# Editing a minibinder against BrxF

Our target is BrxF, the BREX-3 system P-loop-containing protein from Bacillota.

Target sequence: MGKTIEYGNLIRHKNAISQLIIYWTRTENLPLRPVSISKILSEELQRISPRSRTMRLATCFQTVLAQYPDSVVIKDIDVMFNPAYQVDVLKILTEARKSKPYSVIWPGRYENGTLYYSEQGYQDYKAYEVKNYDITCVI

Starting binder sequence: MVEKVVIHLRRVGEYIDIAVVVTAENEDGEFSITVTQSVKPTDDKEEILQDIIDAVKLNLAVSGLKEVTKEELRELILKAEVVR

Every structure and binding outcome here is a computer prediction, not a measurement.

## H8->N, E14->K, L58->S and N59->G

We begin with H8->N, E14->K, L58->S and N59->G in the binder, which, compared with the start, produce far looser predicted binding. Originally, H8 rests against the target's E119 and Y122, L58 against its K39 and S42, and N59 against its V79. Smaller side chains may give up that packing, but this design cannot be placed reliably on the target. The start remains the running best.

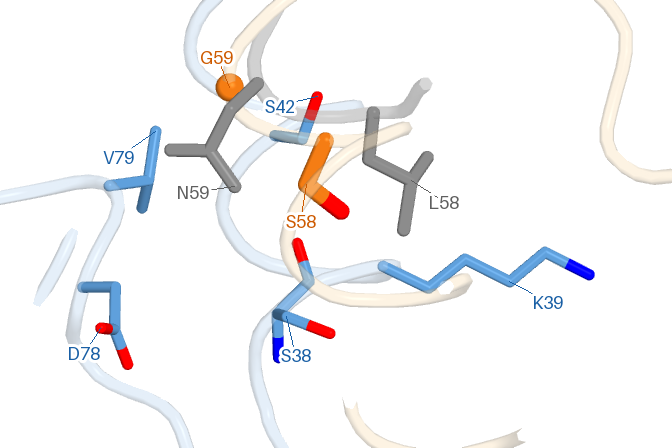
L58->S and N59->G near target K39, S42 and V79, with old side chains gray, new ones orange and target residues blue. Throughout, dashed lines are the polar contacts of just the one model drawn; the discussion ignores those that don't recur across predictions.

## S32->T

For binding to the target, S32->T is predicted to have essentially no effect. On the binder's third strand, threonine keeps the backbone hydrogen bond to target Q123 and adds contact with Y122, while binder E30 loses its bond to Q123. We keep serine.

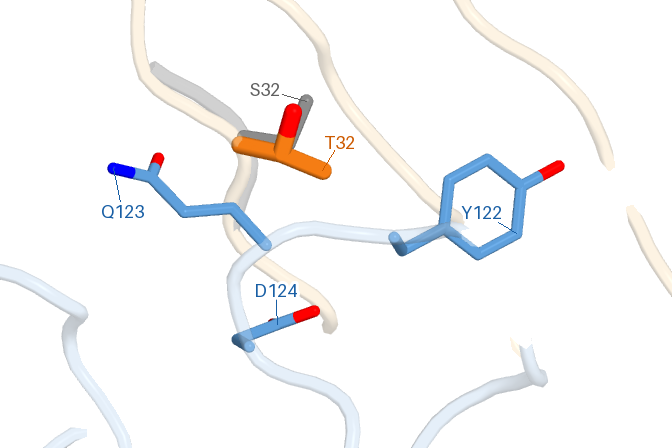
S32->T beside target Y122, Q123 and D124.

## E25->L

As for E25->L, the binder ends up binding better in the prediction. Neither side chain at this second-strand position makes lasting contact with the target, and binder Y15 loses a hydrogen bond to target E28, so the contacts don't explain the gain. This design becomes the running best.

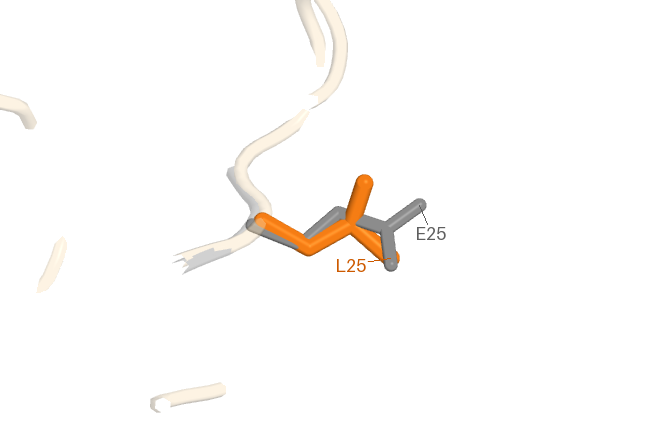
E25->L, with no target residue near enough to draw.

## R10->K, E14->Q, V35->I and L58->V

Predicted affinity following R10->K, E14->Q, V35->I and L58->V turns out lower. Binder K10 lacks arginine's salt bridge to target E119, yet stays near the positive R109. Binder I35 gains contact with target D78, but the shorter V58 only grazes K39 and S42. Either loss could matter.

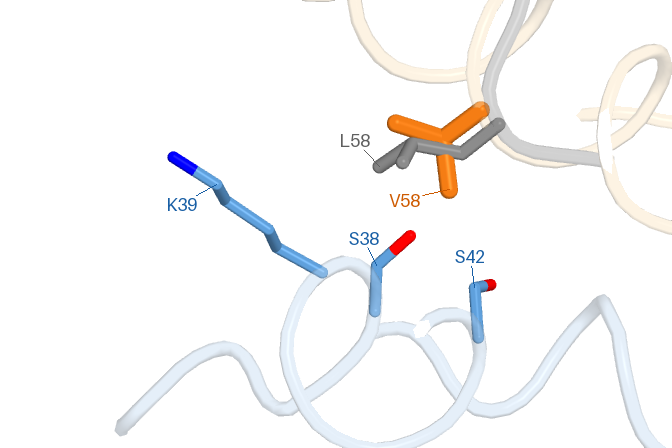
L58->V beside target S38, K39 and S42.

## H8->Y, T34->N, T36->M and S63->H

Compared with the running best, H8->Y, T34->N, T36->M and S63->H produce much looser modelled binding. Beforehand, binder T34 hydrogen-bonds to target Y117, S118 and D124, and binder T36 to D78 and P107. Larger residues may disrupt this close fit along the third strand, but no trustworthy complex emerges, and we can't single out one edit.

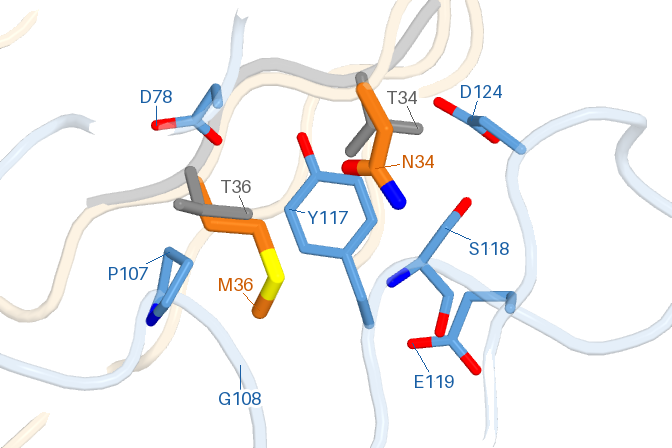
T36->M and T34->N, laid onto the earlier design's pose, near target D78, P107, Y117, S118 and D124.

## K40->E

Against this target, K40->E is computed to be strongly unfavorable. The binder's loop lysine pairs with target E28, whereas glutamate pairs with target R26. Meanwhile, binder D17 and S38 lose their hold on R26. The new salt bridge seems to come at the expense of existing interactions.

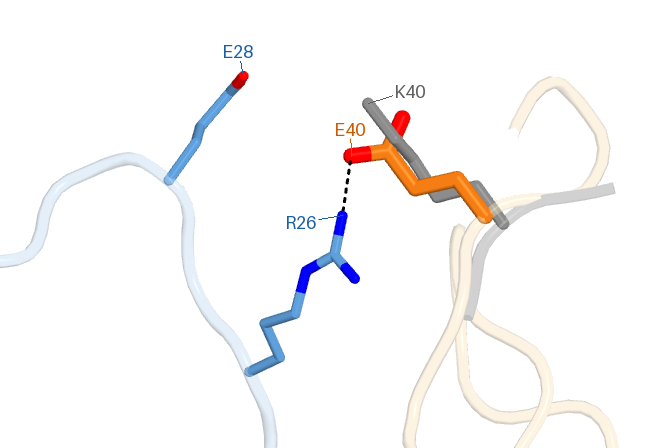
K40->E with target R26 and E28.

## V6->M, D17->S, V21->T and S32->F

With V6->M, D17->S, V21->T and S32->F, the binder is expected to end up binding far worse. Binder S17 gives up the salt bridge to target R26, and binder Y15 loses contact with that arginine too. The new F32 lies against target Y122 and D124, but any benefit is apparently outweighed.

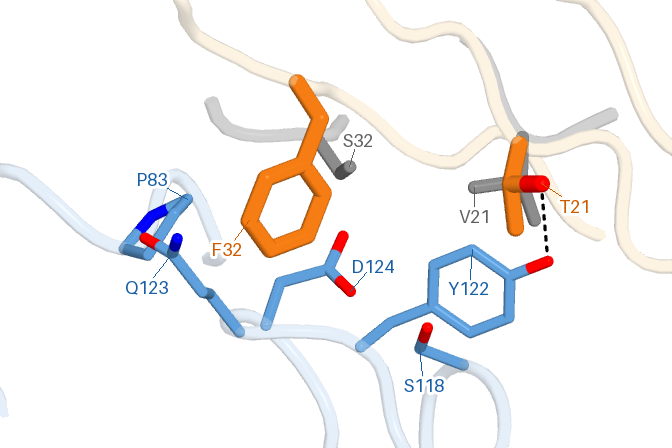
S32->F and V21->T near target Y122, Q123 and D124.

## V21->I, D51->E, L58->D and V62->A

Computed affinity after V21->I, D51->E, L58->D and V62->A turns out much lower. On the binder's helix, D58 keeps contact with target K39 but loses S42, and A62 no longer reaches target Q46 or V79. Thinning the helix's nonpolar face is a plausible cause.

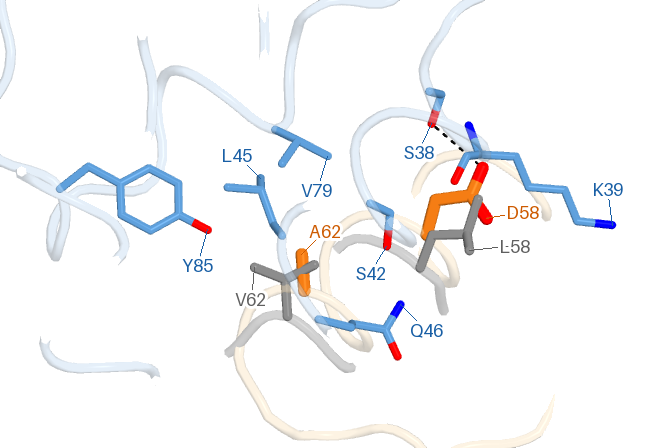
V62->A and L58->D facing target K39, S42, Q46 and V79.

## T34->I

T34->I in the binder, set against the running best, produces far looser predicted binding. Threonine's hydroxyl bonds to target S118 and D124; with isoleucine, the binder finds no dependable placement. Both side chains are beta-branched, which points to the missing hydroxyl, perhaps compounded by extra bulk.

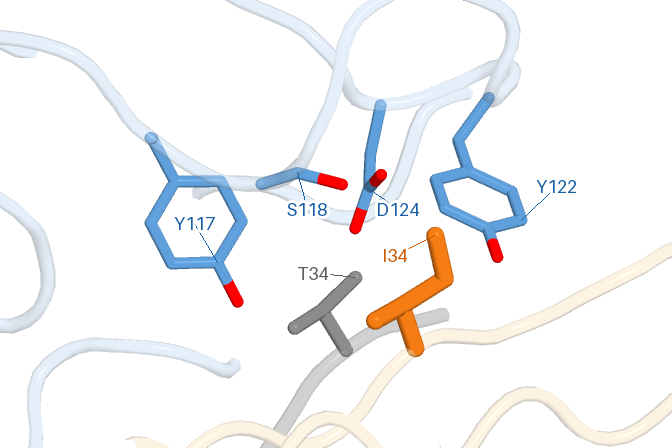
T34->I beside target Y117, S118 and D124.

## L58->F

For the modelled interaction with the target, L58->F is unfavorable. Leucine on the binder's helix leans on target K39 and S42. Phenylalanine shifts that packing to target S38 and K39, with a backbone hydrogen bond to S42. Farther away, binder D17 and S38 lose their bonds to target R26, so the cost may not be local.

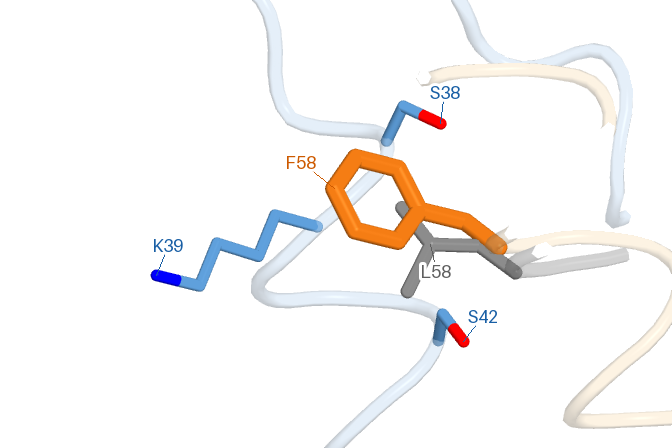
L58->F against target S38, K39 and S42.

## T34->A

As for T34->A, the binder ends up with far worse predicted binding. Alanine preserves the backbone hydrogen bonds to target Y117 and D124, but loses the side-chain bonds to S118 and D124. So a smaller and a larger replacement both fare badly, suggesting that the hydroxyl itself matters.

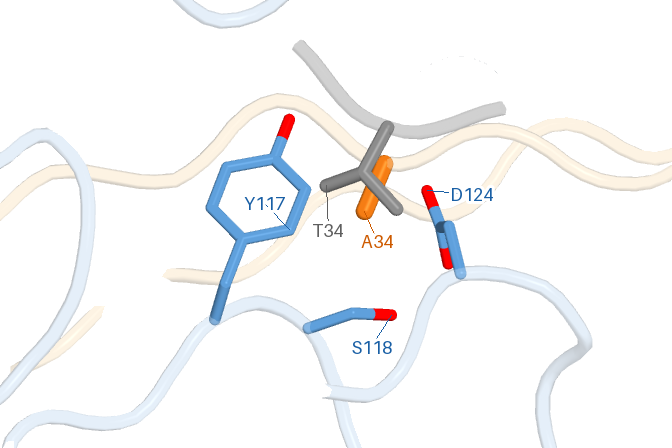
T34->A beside target Y117, S118 and D124.

## N59->D

Expected affinity following N59->D turns out sharply lower. This helix position still touches target V79, but salt bridges disappear elsewhere, from binder R10 to target E119 and from binder D17 to target R26. Since the shape hardly changes, we might suspect the negative charge, close to nonpolar V79 and the target's acidic D78.

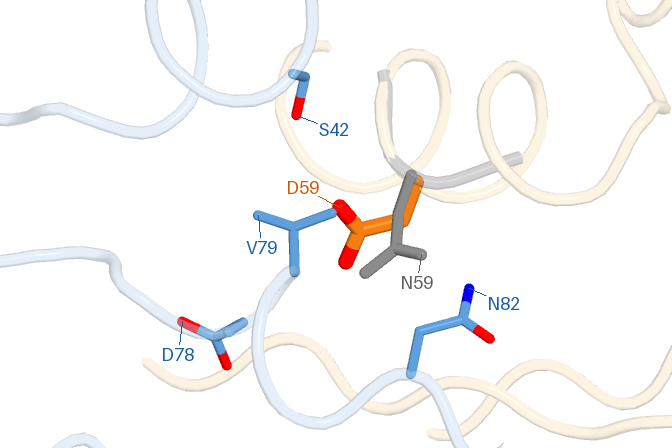
N59->D near target D78, V79 and N82.

## L58->Y

L58->Y in the binder produces predicted binding roughly equivalent to the running best. Tyrosine keeps the packing against target K39 and S42 and extends it to S38. Retaining that fit against S42 may be why it fares better than phenylalanine. Leucine stays.

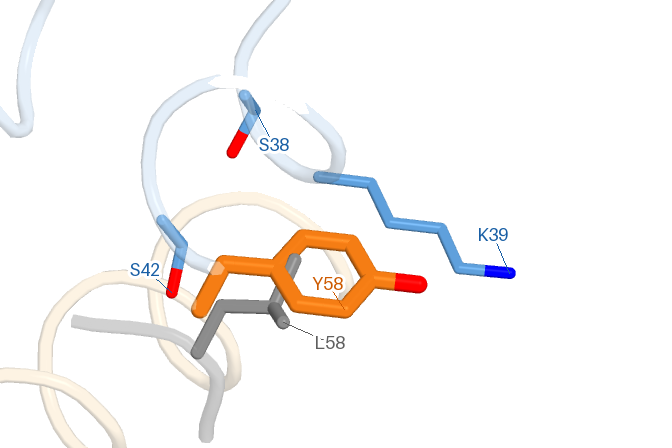
L58->Y against target S38, K39 and S42.

## S32->T alongside L25

Now in a binder carrying L25, S32->T again has no appreciable predicted effect. It adds contact with target Y122 and keeps the backbone bond to Q123, this time without losses elsewhere. An extra contact need not improve a design, and serine stays.

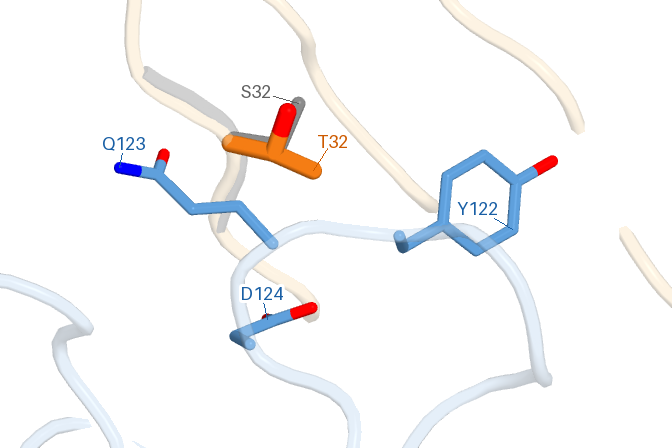
S32->T near target Y122, Q123 and D124.

## H8->F, E14->K, I33->N and L58->N

With H8->F, E14->K, I33->N and L58->N, the binder is modelled as binding worse. Binder N33 and N58 gain hydrogen bonds to target Y117 and S38, respectively. However, F8 cannot make histidine's hydrogen bond to target Y122, and binder T36 loses its side-chain bond to target D78. The new polar contacts may not repay those losses.

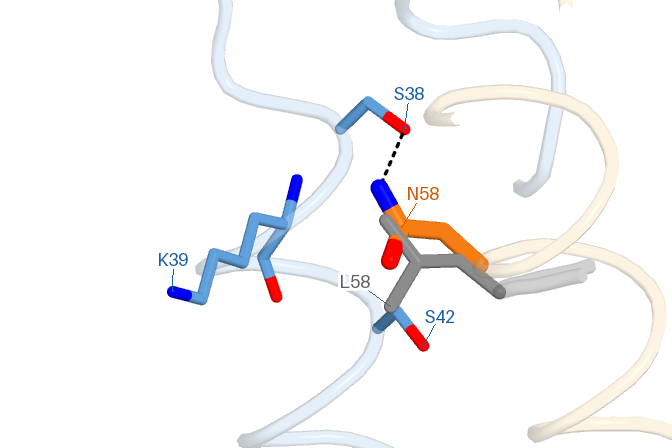
L58->N beside target S38, K39 and S42.

## E3->K, Q37->R, S38->H and D54->E

Predicted affinity following E3->K, Q37->R, S38->H and D54->E turns out higher. On the binder's third strand, Q37 has no stable partner, whereas R37 forms salt bridges with target D76 and D78. Binder H38 trades serine's contact with target R26 for hydrogen bonds to the backbone of W24, W106, P107 and G108.

Binder positions 3 and 54 make no lasting target contact, so R37 and H38 are the likelier contributors, though neither is tested alone. All four edits enter the running best.

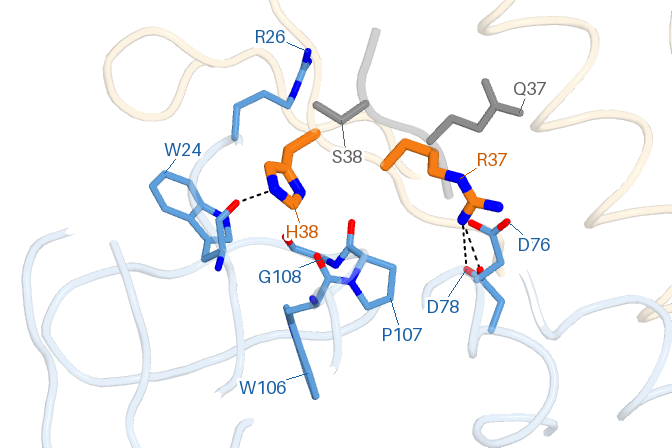
S38->H and Q37->R among target W24, D76, D78, W106, P107 and G108.

## V12->A, D43->T, N59->L and K66->I

Relative to that running best, V12->A, D43->T, N59->L and K66->I produce looser computed binding. Binder A12 surrenders most of valine's contact with target W24, R109 and E111, and T43 drops a salt bridge to target R26. Binder L59 still meets target V79 but cannot make asparagine's hydrogen bond to N82. Any of these could contribute.

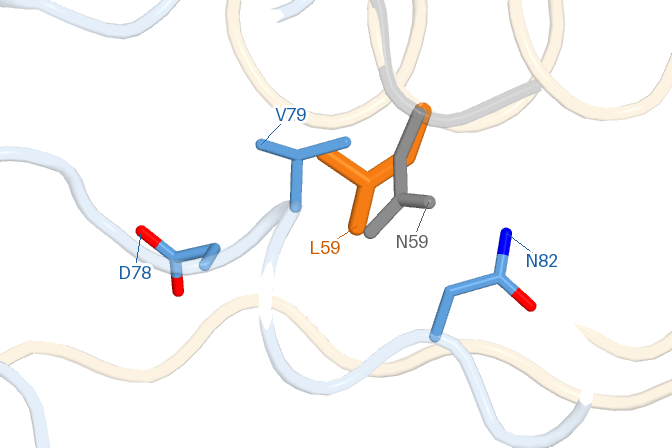
N59->L near target D78, V79 and N82.

## D17->M

Toward the target, D17->M is predicted to be favorable. In the running best, this second-strand aspartate has already lost its salt bridge to target R26; it bonds to the backbone of target R109 but sits near the negative E119. Methionine gives up that bond and settles against G108 and R109. Replacing a repelled charge with a flexible nonpolar chain plausibly explains the gain, and we keep it.

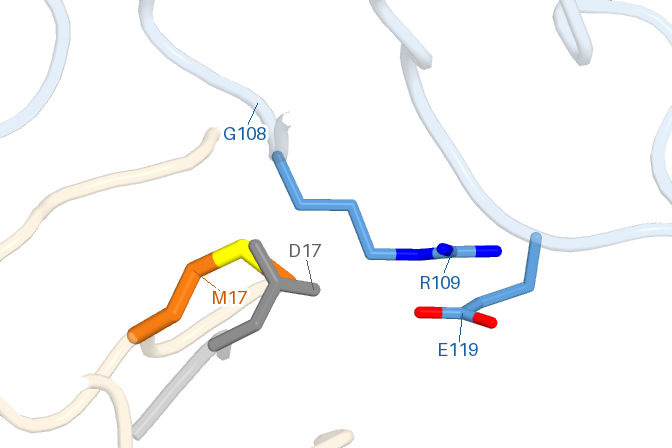
D17->M beside target G108, R109 and E119.

## What BrxF wants from a binder

The best design overall carries E3->K, D17->M, E25->L, Q37->R, S38->H and D54->E, and its predicted binding is far better than the start's.

Final binder sequence: MVKKVVIHLRRVGEYIMIAVVVTALNEDGEFSITVTRHVKPTDDKEEILQDIIEAVKLNLAVSGLKEVTKEELRELILKAEVVR

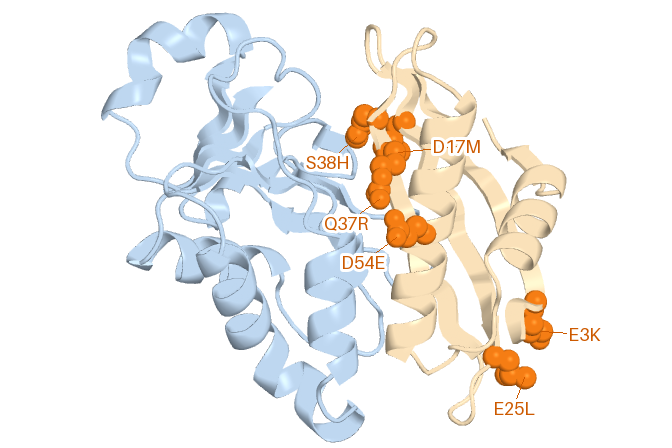
The final complex, with the target pale blue, the binder pale orange and side chains that differ from the start as orange spheres.

The predictions favor a binder whose third strand hydrogen-bonds through its backbone to target D78, Y117, Q123 and D124. The clearest side-chain preference is threonine at binder position 34, offering a hydroxyl to target S118 and D124. Farther along, they favor, as a set, a positive R37 facing the target's acidic D76 and D78 and an H38 that bonds to its loop backbone. In that setting, methionine suits position 17 better than aspartate. Leucine at 25 also helps, for reasons the contacts don't reveal.

On the binder's helix, the predictions favor leucine or tyrosine at 58 against target K39 and S42, and neutral asparagine at 59 beside target V79 and N82. Grouped edits give weaker support for keeping binder H8, R10, V12 and V62. What the predictions warn against is removing the hydroxyl at 34, putting a negative charge at 40 or 59, using phenylalanine at 58 and, more tentatively, shrinking the helix's nonpolar face.